Target, an XRE family transcriptional regulator from Bacillota (possibly a single domain of it): MEIKDILSRIGFVRNQANLSARELSGRMGMSPQYMAQVESGRIVLTVEKLLEILEICNFPIDRFFSPDINDYNVDKELEKLINALSTEKKKHIIEFIKN

Starting antibody Fv: VH: EVKLHQSGAELVNPGASVKISCKAPGYTFTDQFTEWVKQRPGHGLEWIGEIFPVNGKTNYNEKFKDKATFTADTSSNTAYMQLSSLTSDDSAVYYCAKWRMDYWGQGTTVTVSS VL: DIELTQSPSSMYASLGERVTITCKASQDIILGLNWFQQKPGKSPKTLIYHASNLIDGVPSRFSGSGSGQDYSLIISSLEFEDMGIYYCLQRGFRGITFGGGTKLELK

The two are predicted to dock like this:
């Protein structure tokens, strides 16, 4: 995992929270261009600032470093749909997946 | 010492509306969320919601979504909160604030007469 | 939403005493709580952000500690100007919540 991959993931996380780069910069008390400069690699991101971004965006740190981060939206939607299912339908889905 | 400047105290009748203003320095106004807070003895502090002035994006505390409406005027660097259908429960001091609550207005006292 | 339970609700202390105010969150907070002070007739003033970081210009007798759910504001040696009400707060994804406040009065 390279630095450019981490910076790309920050953009993904911010978009998940429905925040523009300018809005997130404002939430952090930074200049309006701060997040755009972070995401483009123009300024160095500290670990403290990364943690602040993840907290503001409500994004799990373990998922941020996961190789399957791109599955986050699918996984989140799947969990929501499964939680709304009856026990009988859950049993049918389990049977489907096993086969 | 950056200060947010709020409009003056309001004495209003039940059922009326009131509009509180909050003026900030230009760069601080557009690029940070303006937060609105209610303070009443016995009820502590309550977050009403926020607005991002440059695009008008708002987030409301669910408790206040039918009570408060936020607007902003970037030409005057002023945010507004309108409180509608006023009752005695709305009598309070209302604050605007910015970024980590480091910049606060002086407060606006709203008194709803009986 | 995260609830913040602050204690005590009020206290008396003498000049020079060590004062400790606590705030308990209903769930873990990654970067920790903020603390602010409100003196009578004055606008609130932030003292500490992210549990332990002192805001510039705040006297060094103020400190913060804690992690997870349990946080404290400490005044190492109380001065007359420290009288007022102290609040904890946090910003979550869905908004800001405040502790109930602690009124600090001179004994």
């Amino acid at each position: 995992m390279e630095i450019k991959d981490i910076l790309s993931r920050i953009g993904f996380v911010r978009n998940q929270a429905n925040l523009s780069a300018r809005e997130l910069s404002g939430r952090m008390g930074m200049s309006p261009q701060y997040m755009a400069q972070v995401e483009s690699g123009r300024i160095v991101l500290t670990v403290e600032k990364l943690l602040e971004i993840l907290e503001i965006c409500n994004f799990p740190i373990d998922r941020f470093f996961s190789p399957d981060i791109n599955d986050y939206n699918v996984d989140k939607e799947l969990e929501k749909l499964i939680n709304a299912l009856s026990t009988e339908k859950k049993k049918h889905i389990i049977e489907f997946i096993k086969n | 010492e950056v200060k947010l400047h709020q409009s003056g105290a309001e004495l209003v009748n039940p059922g009326a509306s009131v509009k509180i203003s909050c003026k900030a320095p230009g760069y601080t106004f557009t690029d940070q969320f303006t937060e609105w807070v209610k303070q009443r003895p016995g009820h502590g502090l309550e977050w009403i919601g926020e607005i991002f002035p440059v695009n008008g994006k708002t987030n409301y505390n669910e408790k206040f979504k039918d009570k408060a409406t936020f607007t902003a005027d970037t030409s005057s660097n002023t945010a507004y909160m309108q409180l509608s259908s006023l009752t005695s429960d709305d009598s309070a001091v209302y604050y605007c604030a910015k970024w980590r609550m480091d910049y606060w207005g002086q407060g606006t006292t709203v008194t709803v007469s009986s | 939403d995260i609830e913040l339970t602050q204690s005590p609700s009020s206290m008396y202390a003498s000049l020079g005493e060590r004062v400790t105010i606590t705030c308990k969150a209903s769930q873990d907070i990654i970067l920790g709580l903020n603390w602010f002070q409100q003196k009578p007739g004055k606008s609130p003033k932030t003292l500490i952000y992210h549990a332990s970081n002192l805001i510039d210009g705040v006297p060094s007798r103020f400190s913060g500690s804690g992690s997870g759910q349990d946080y404290s504001l400490i005044i190492s040696s109380l001065e007359f100007e420290d009288m007022g009400i102290y609040y904890c707060l946090q910003r979550g994804f869905r908004g800001i919540t405040f502790g109930g406040g602690t009124k600090l009065e001179l004994k």

Heavy and light chain residues carry the prefixes H: and L:, and target residues have none. Numbering runs sequentially along each chain. Every structure and binding outcome here is a computed prediction, not a measurement.

The site has two helical patches. One holds Arg22, Glu23, Gly26, Arg27 and Met28, and the other holds Glu48, Leu51, Glu52, Glu55 and Ile56. Loop residues, including Asn18, Gly29, Pro32 and Asn58, border them. The heavy chain mainly faces the first patch and the light chain the second. Each round is compared with the parent sequence, the best design so far.

## Round 1

What happens when H:Trp99 to Gly is combined with L:Arg91 to Leu?

Result: The variant ranks far lower. In the parent, H:Trp99 rests against Met28 and Gly29, while L:Arg91 lies along Arg27 despite their like charges. The variant cannot be placed reliably, so its contacts are unknown. Removing that apparent repulsion is not enough to make this pair work.

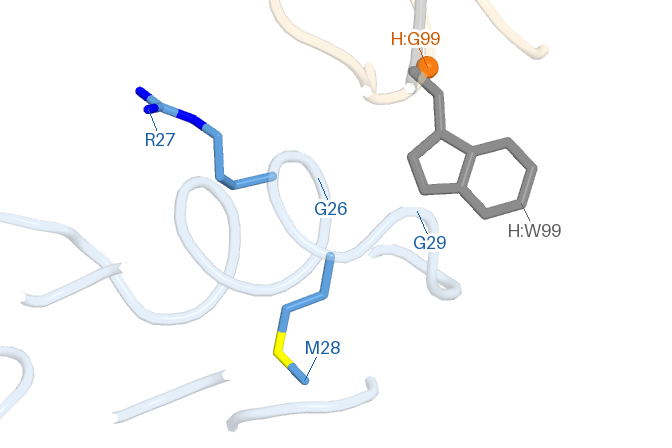
H:Trp99 to Gly near Met28 and Gly29, with the old side chain gray, the new residue orange and target residues blue. The close-ups each come from a single predicted structure, whose polar contacts are dashed; the text counts only contacts that most of the models share.

## Round 2

How do H:Phe52 to Met and L:Phe93 to Pro fare?

Result: Together they rank much worse. H:Phe52 covers Arg22 and Glu23, and L:Phe93 touches Cys57 and Asn58. Methionine lacks a flat ring to lay against long side chains, and proline constrains the backbone. Either could explain why no dependable complex emerges.

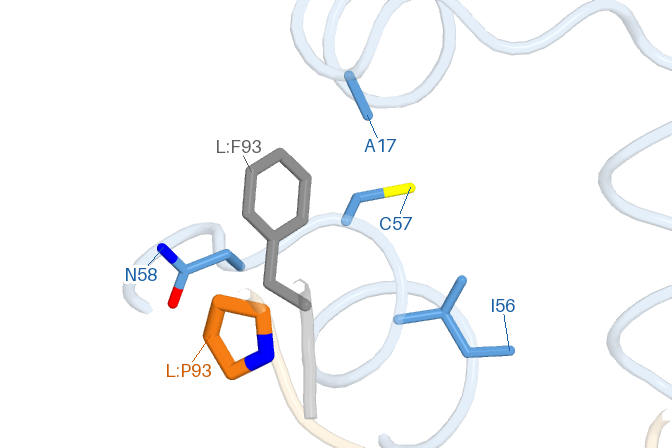
L:Phe93 to Pro near Cys57 and Asn58, overlaid on the parent's pose.

## Round 3

What is the effect of H:Phe33 to Val with L:Arg91 to His?

Result: Affinity is expected to fall sharply. Both original residues contact Arg27, and H:Phe33 also meets Glu23. Two shorter side chains may leave Arg27 poorly enclosed, though the variant's pose is too uncertain to confirm this.

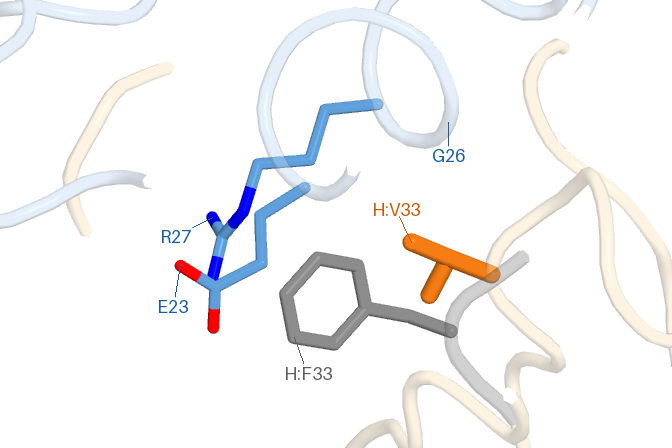
H:Phe33 to Val beside Glu23, Gly26 and Arg27.

## Round 4

Where do H:Glu35 to Arg and L:Leu31 to Phe place the design?

Result: It is far inferior by the score, with no trustworthy pose. H:Glu35 forms a salt bridge with Arg27, so the reversal would put positive against positive. L:Leu31 fits against Leu51, Glu52 and Glu55, where a larger ring might crowd the helix.

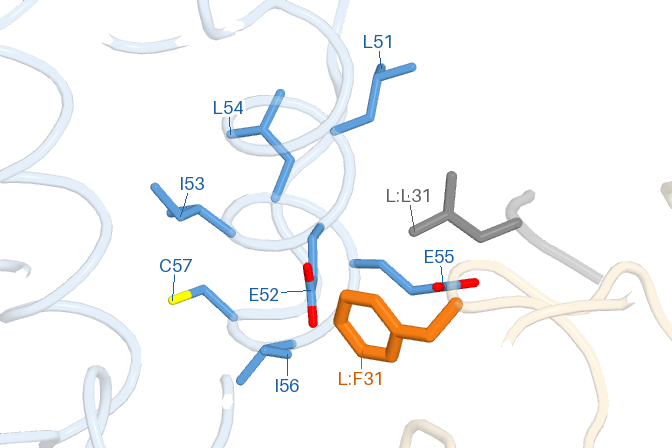
L:Leu31 to Phe near Leu51, Glu52 and Glu55, overlaid on the parent's pose.

## Round 5

What follows from H:Phe33 to Val, H:Trp99 to Glu and L:Ile30 to Asp?

Result: This trio ranks far lower, and its placement is unresolved. It removes the rings facing Glu23, Arg27 and Met28. L:Ile30 hydrogen bonds to Glu55 through its backbone, which aspartate could also do, but an acidic side chain there may be repelled.

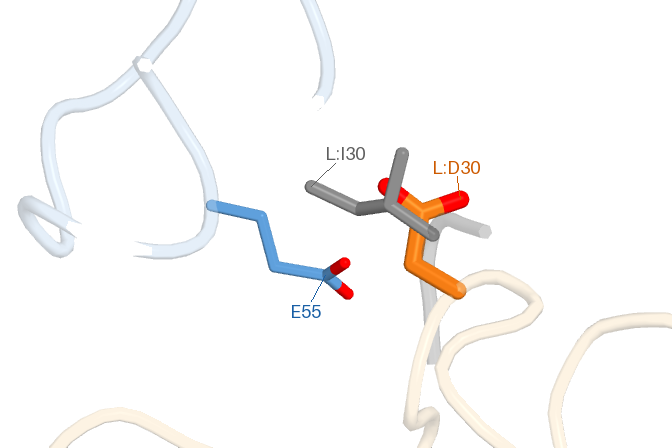
L:Ile30 to Asp beside Glu55, overlaid on the parent's pose.

## Round 6

How does H:Lys57 to Asp perform alongside L:Phe93 to Met?

Result: The pair is expected to reduce affinity greatly. H:Lys57 makes a salt bridge with Glu23 and a hydrogen bond to the Asn18 backbone. Aspartate is unsuited to both roles, while methionine changes the surface facing Cys57 and Asn58. Without a credible pose, the charge reversal is only a suspect.

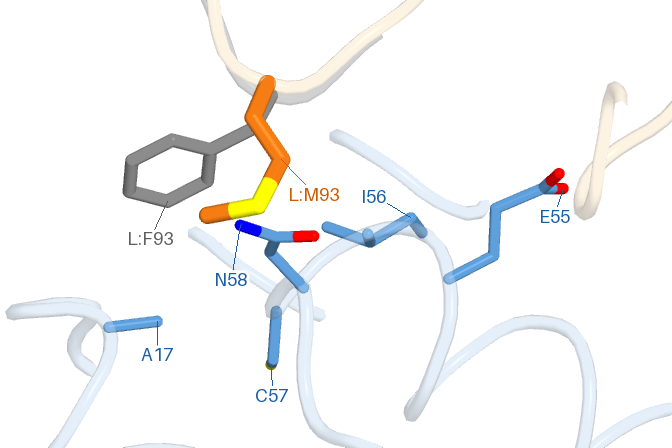
L:Phe93 to Met near Cys57 and Asn58, overlaid on the parent's pose.

## Round 7

What do L:Ile30 to Tyr and L:Arg91 to Thr do?

Result: They rank much worse and yield no reliable complex. Tyrosine adds bulk where the loop backbone bonds to Glu55, and threonine probably cannot reach along Arg27 as arginine does. Their separate effects are unknown.

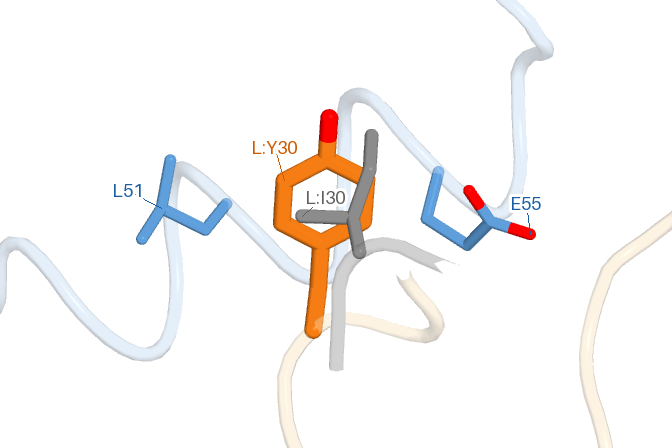
L:Ile30 to Tyr near Leu51 and Glu55.

## Round 8

What comes of H:Phe33 to Asp with H:Lys57 to Asn?

Result: By the score, the variant is greatly inferior. Aspartate might pair with Arg27, but it gives up the ring and brings negative charge near Glu23. Asparagine cannot keep the lysine's salt bridge to that same glutamate. The pose is uncertain, so these remain inferences.

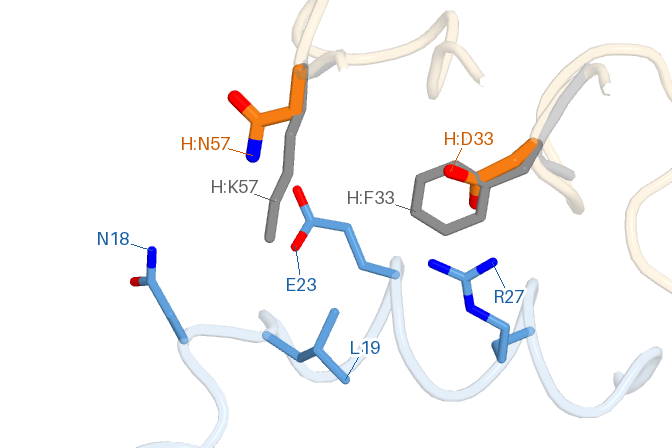
H:Phe33 to Asp and H:Lys57 to Asn near Asn18, Glu23 and Arg27, overlaid on the parent's pose.

## Round 9

How does H:Trp99 to Gly fare with L:Asn53 to Lys?

Result: The design ranks higher and becomes the parent sequence. L:Asn53 had no stable target contact, whereas the lysine forms a salt bridge with Glu48. Glycine gives up the tryptophan's contacts with Met28 and Gly29. Elsewhere, L:Gly32 gains a backbone hydrogen bond to Glu55 and L:His50 meets Glu52, while L:Leu31 stops pressing against Glu55.

The new charge pair plausibly helps, though it is not tested alone. The tryptophan is dispensable here, which turns suspicion in round 1 toward the loss of L:Arg91.

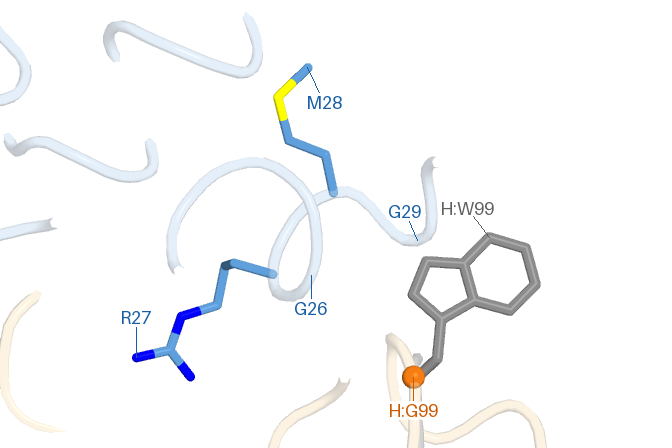
H:Trp99 to Gly beside Gly26, Arg27, Met28 and Gly29.

## Round 10

What happens with L:Gly32 to Ser and L:Phe93 to Tyr?

Result: The ranking drops far below the parent's. L:Gly32 bonds to Glu55 through its backbone, and L:Phe93 now touches Ala17, Cys57 and Asn58. Each mutation adds a hydroxyl, which can be costly if buried without a partner. No convincing pose is available to show whether that happens.

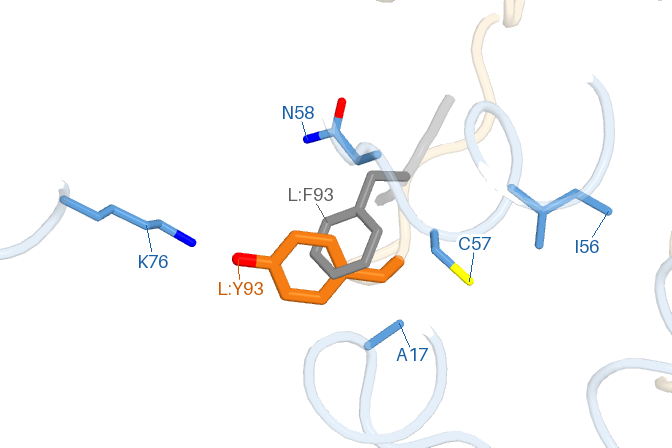
L:Phe93 to Tyr near Ala17, Cys57 and Asn58.

## Round 11

What is the effect of L:Gly92 to Lys with L:Phe93 to Gly?

Result: The pair is expected to enhance affinity, and both mutations are carried forward. Position L:92, previously without a lasting contact, now lies against Glu55 and Asn58. L:Gly93 trades the ring's contacts for backbone-to-backbone hydrogen bonds with Glu55 and Ile56, and L:Ile30 reaches Leu51.

Glycine may let the loop approach the helix end more closely. The lysine suits this acidic neighborhood, although it shows no salt bridge.

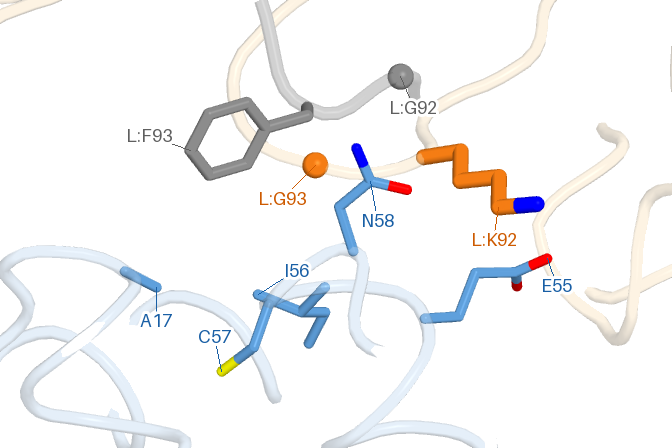
L:Gly92 to Lys and L:Phe93 to Gly near Glu55, Ile56 and Asn58.

## Round 12

Where do H:Asn55 to Ser, H:Asp102 to Leu and L:Gly32 to Leu leave the design?

Result: It ranks far worse and cannot be positioned with confidence. H:Asn55 hydrogen bonds to Glu23, which the shorter serine may not reach. H:Asp102 has no regular target contact, and L:Gly32 bonds to Glu55 through its backbone. This round alone cannot separate the three changes.

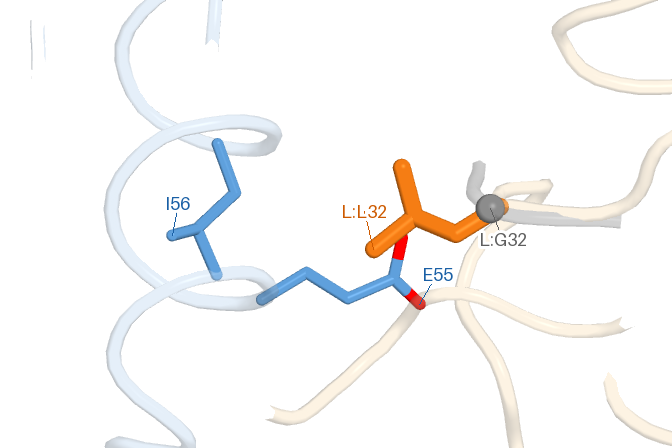
L:Gly32 to Leu near Glu55 and Ile56, overlaid on the parent's pose.

## Round 13

How do H:Val54 to Ala, L:Arg91 to Ser and L:Gly93 to Tyr perform?

Result: A large loss of affinity is predicted, with no dependable pose. The first two shorten side chains that contact Arg22 and Arg27, respectively. Tyrosine returns a ring to L:93, possibly disturbing the backbone bonds with Glu55 and Ile56.

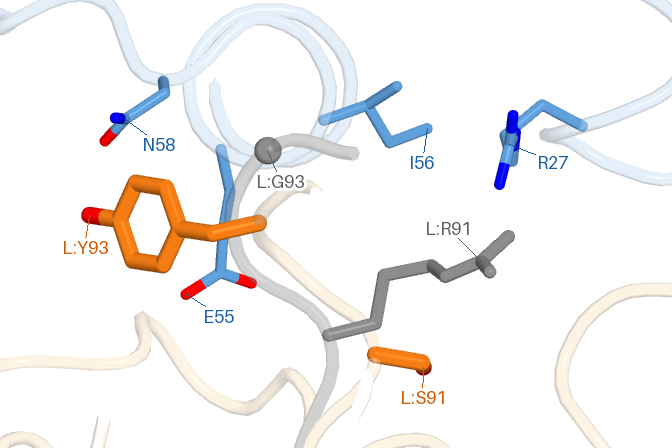
L:Gly93 to Tyr and L:Arg91 to Ser near Arg27, Glu55 and Ile56, overlaid on the parent's pose.

## Round 14

What follows from H:Asp102 to Leu, L:Gly32 to Leu and L:Ala51 to Ile?

Result: This variant is superior by the score and takes over as the parent sequence. L:Leu32 keeps the backbone bond to Glu55 and adds side-chain contact with Glu55 and Ile56, plausibly filling space that glycine left empty. Positions H:102 and L:51 make no consistent target contact before or after, so any role is unexplained.

L:Arg91 gains a hydrogen bond to the Arg27 backbone. Meanwhile, H:Arg100 loses its bond to the Met28 backbone, L:Leu31 leaves Leu51, and L:His50 leaves Glu52. Both leucines also appear in round 12, which casts suspicion on H:Asn55 to Ser there, unless L:Ile51 is what makes them workable.

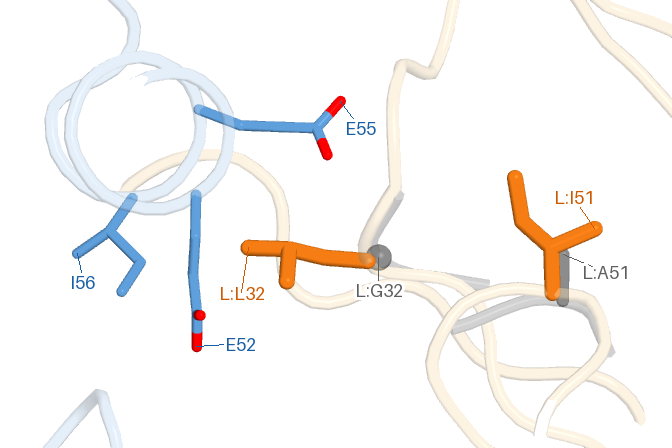
L:Gly32 to Leu and L:Ala51 to Ile, shown with Glu52, Glu55 and Ile56.

## Round 15

What do H:Val54 to Ala, L:Ile51 to Val and L:Lys92 to Ala do?

Result: They rank much lower, leaving the pose in doubt. Alanines would shrink the contacts of H:Val54 with Arg22 and of L:Lys92 with Glu55, and remove a positive charge from the acidic patch. Any effect at L:51 is probably indirect.

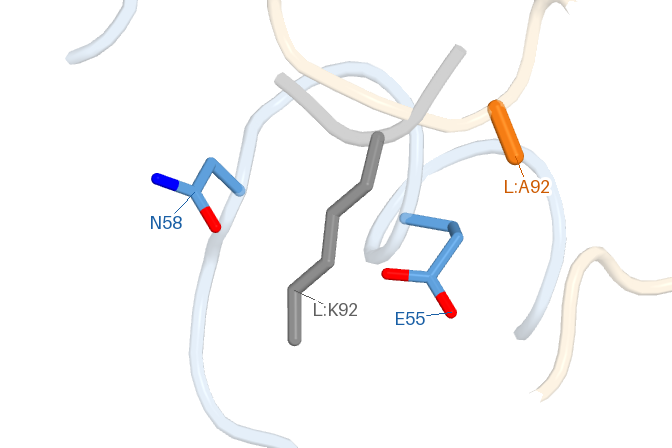
L:Lys92 to Ala near Glu55 and Asn58.

## Round 16

How does H:Gln32 to Leu fare with L:Lys53 to Thr?

Result: The pair ranks worse, and the parent sequence stays. H:Gln32 only grazes Gly26, whereas leucine sits against Gly26 and Gly29. Threonine, however, loses the salt bridge to Glu48. L:Leu31 gains contact with Glu48, but L:Arg91 loses its bond to the Arg27 backbone, and like charges draw close: L:Arg91 to Arg27 and H:Arg100 to Lys49. The polar losses appear to outweigh the added packing.

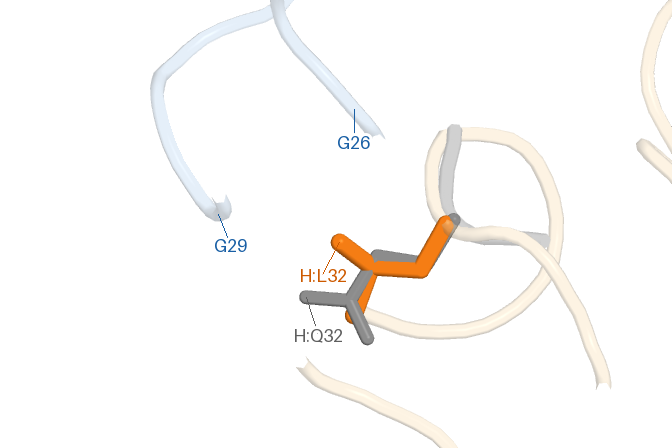
H:Gln32 to Leu beside Gly26 and Gly29.

## The resulting design

The best design comes from round 14. It ranks far higher than the start and has a confidently predicted interface. It carries H:Trp99 to Gly, H:Asp102 to Leu, L:Gly32 to Leu, L:Ala51 to Ile, L:Asn53 to Lys, L:Gly92 to Lys and L:Phe93 to Gly.

Final sequence: VH: EVKLHQSGAELVNPGASVKISCKAPGYTFTDQFTEWVKQRPGHGLEWIGEIFPVNGKTNYNEKFKDKATFTADTSSNTAYMQLSSLTSDDSAVYYCAKGRMLYWGQGTTVTVSS VL: DIELTQSPSSMYASLGERVTITCKASQDIILLLNWFQQKPGKSPKTLIYHISKLIDGVPSRFSGSGSGQDYSLIISSLEFEDMGIYYCLQRKGRGITFGGGTKLELK

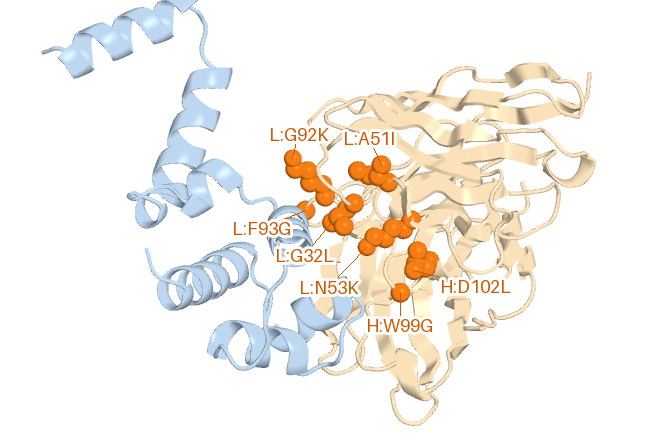
The final complex, with the target pale blue, the binder pale orange and side chains that differ from the start as orange spheres.

## What this target wants

At the first patch, the predictions favor complementary charges: H:Asp31 for Arg22, H:Glu50 for Arg27 and H:Lys57 for Glu23. Around these, they favor aromatic rings at H:33 and H:52, valine at H:54 and the hydrogen-bonding H:Asn55. They also favor keeping L:Arg91, which bonds to the Arg27 backbone in the final model. Every variant replacing it ranks far lower.

At the second patch, Glu55 is the hub, hydrogen bonded by the backbones of L:30, L:31, L:32 and L:93. The models favor aliphatic side chains at L:30 to L:32, glycine at L:93, and lysines at L:53 and L:92, facing Glu48 and Glu55.

The predictions argue against acids near Glu23 or Glu55, arginine at H:35, rings at L:30 or L:31, and shorter side chains around Arg22 and Arg27. Every mutation is tested with others, so these preferences are inferences from combinations.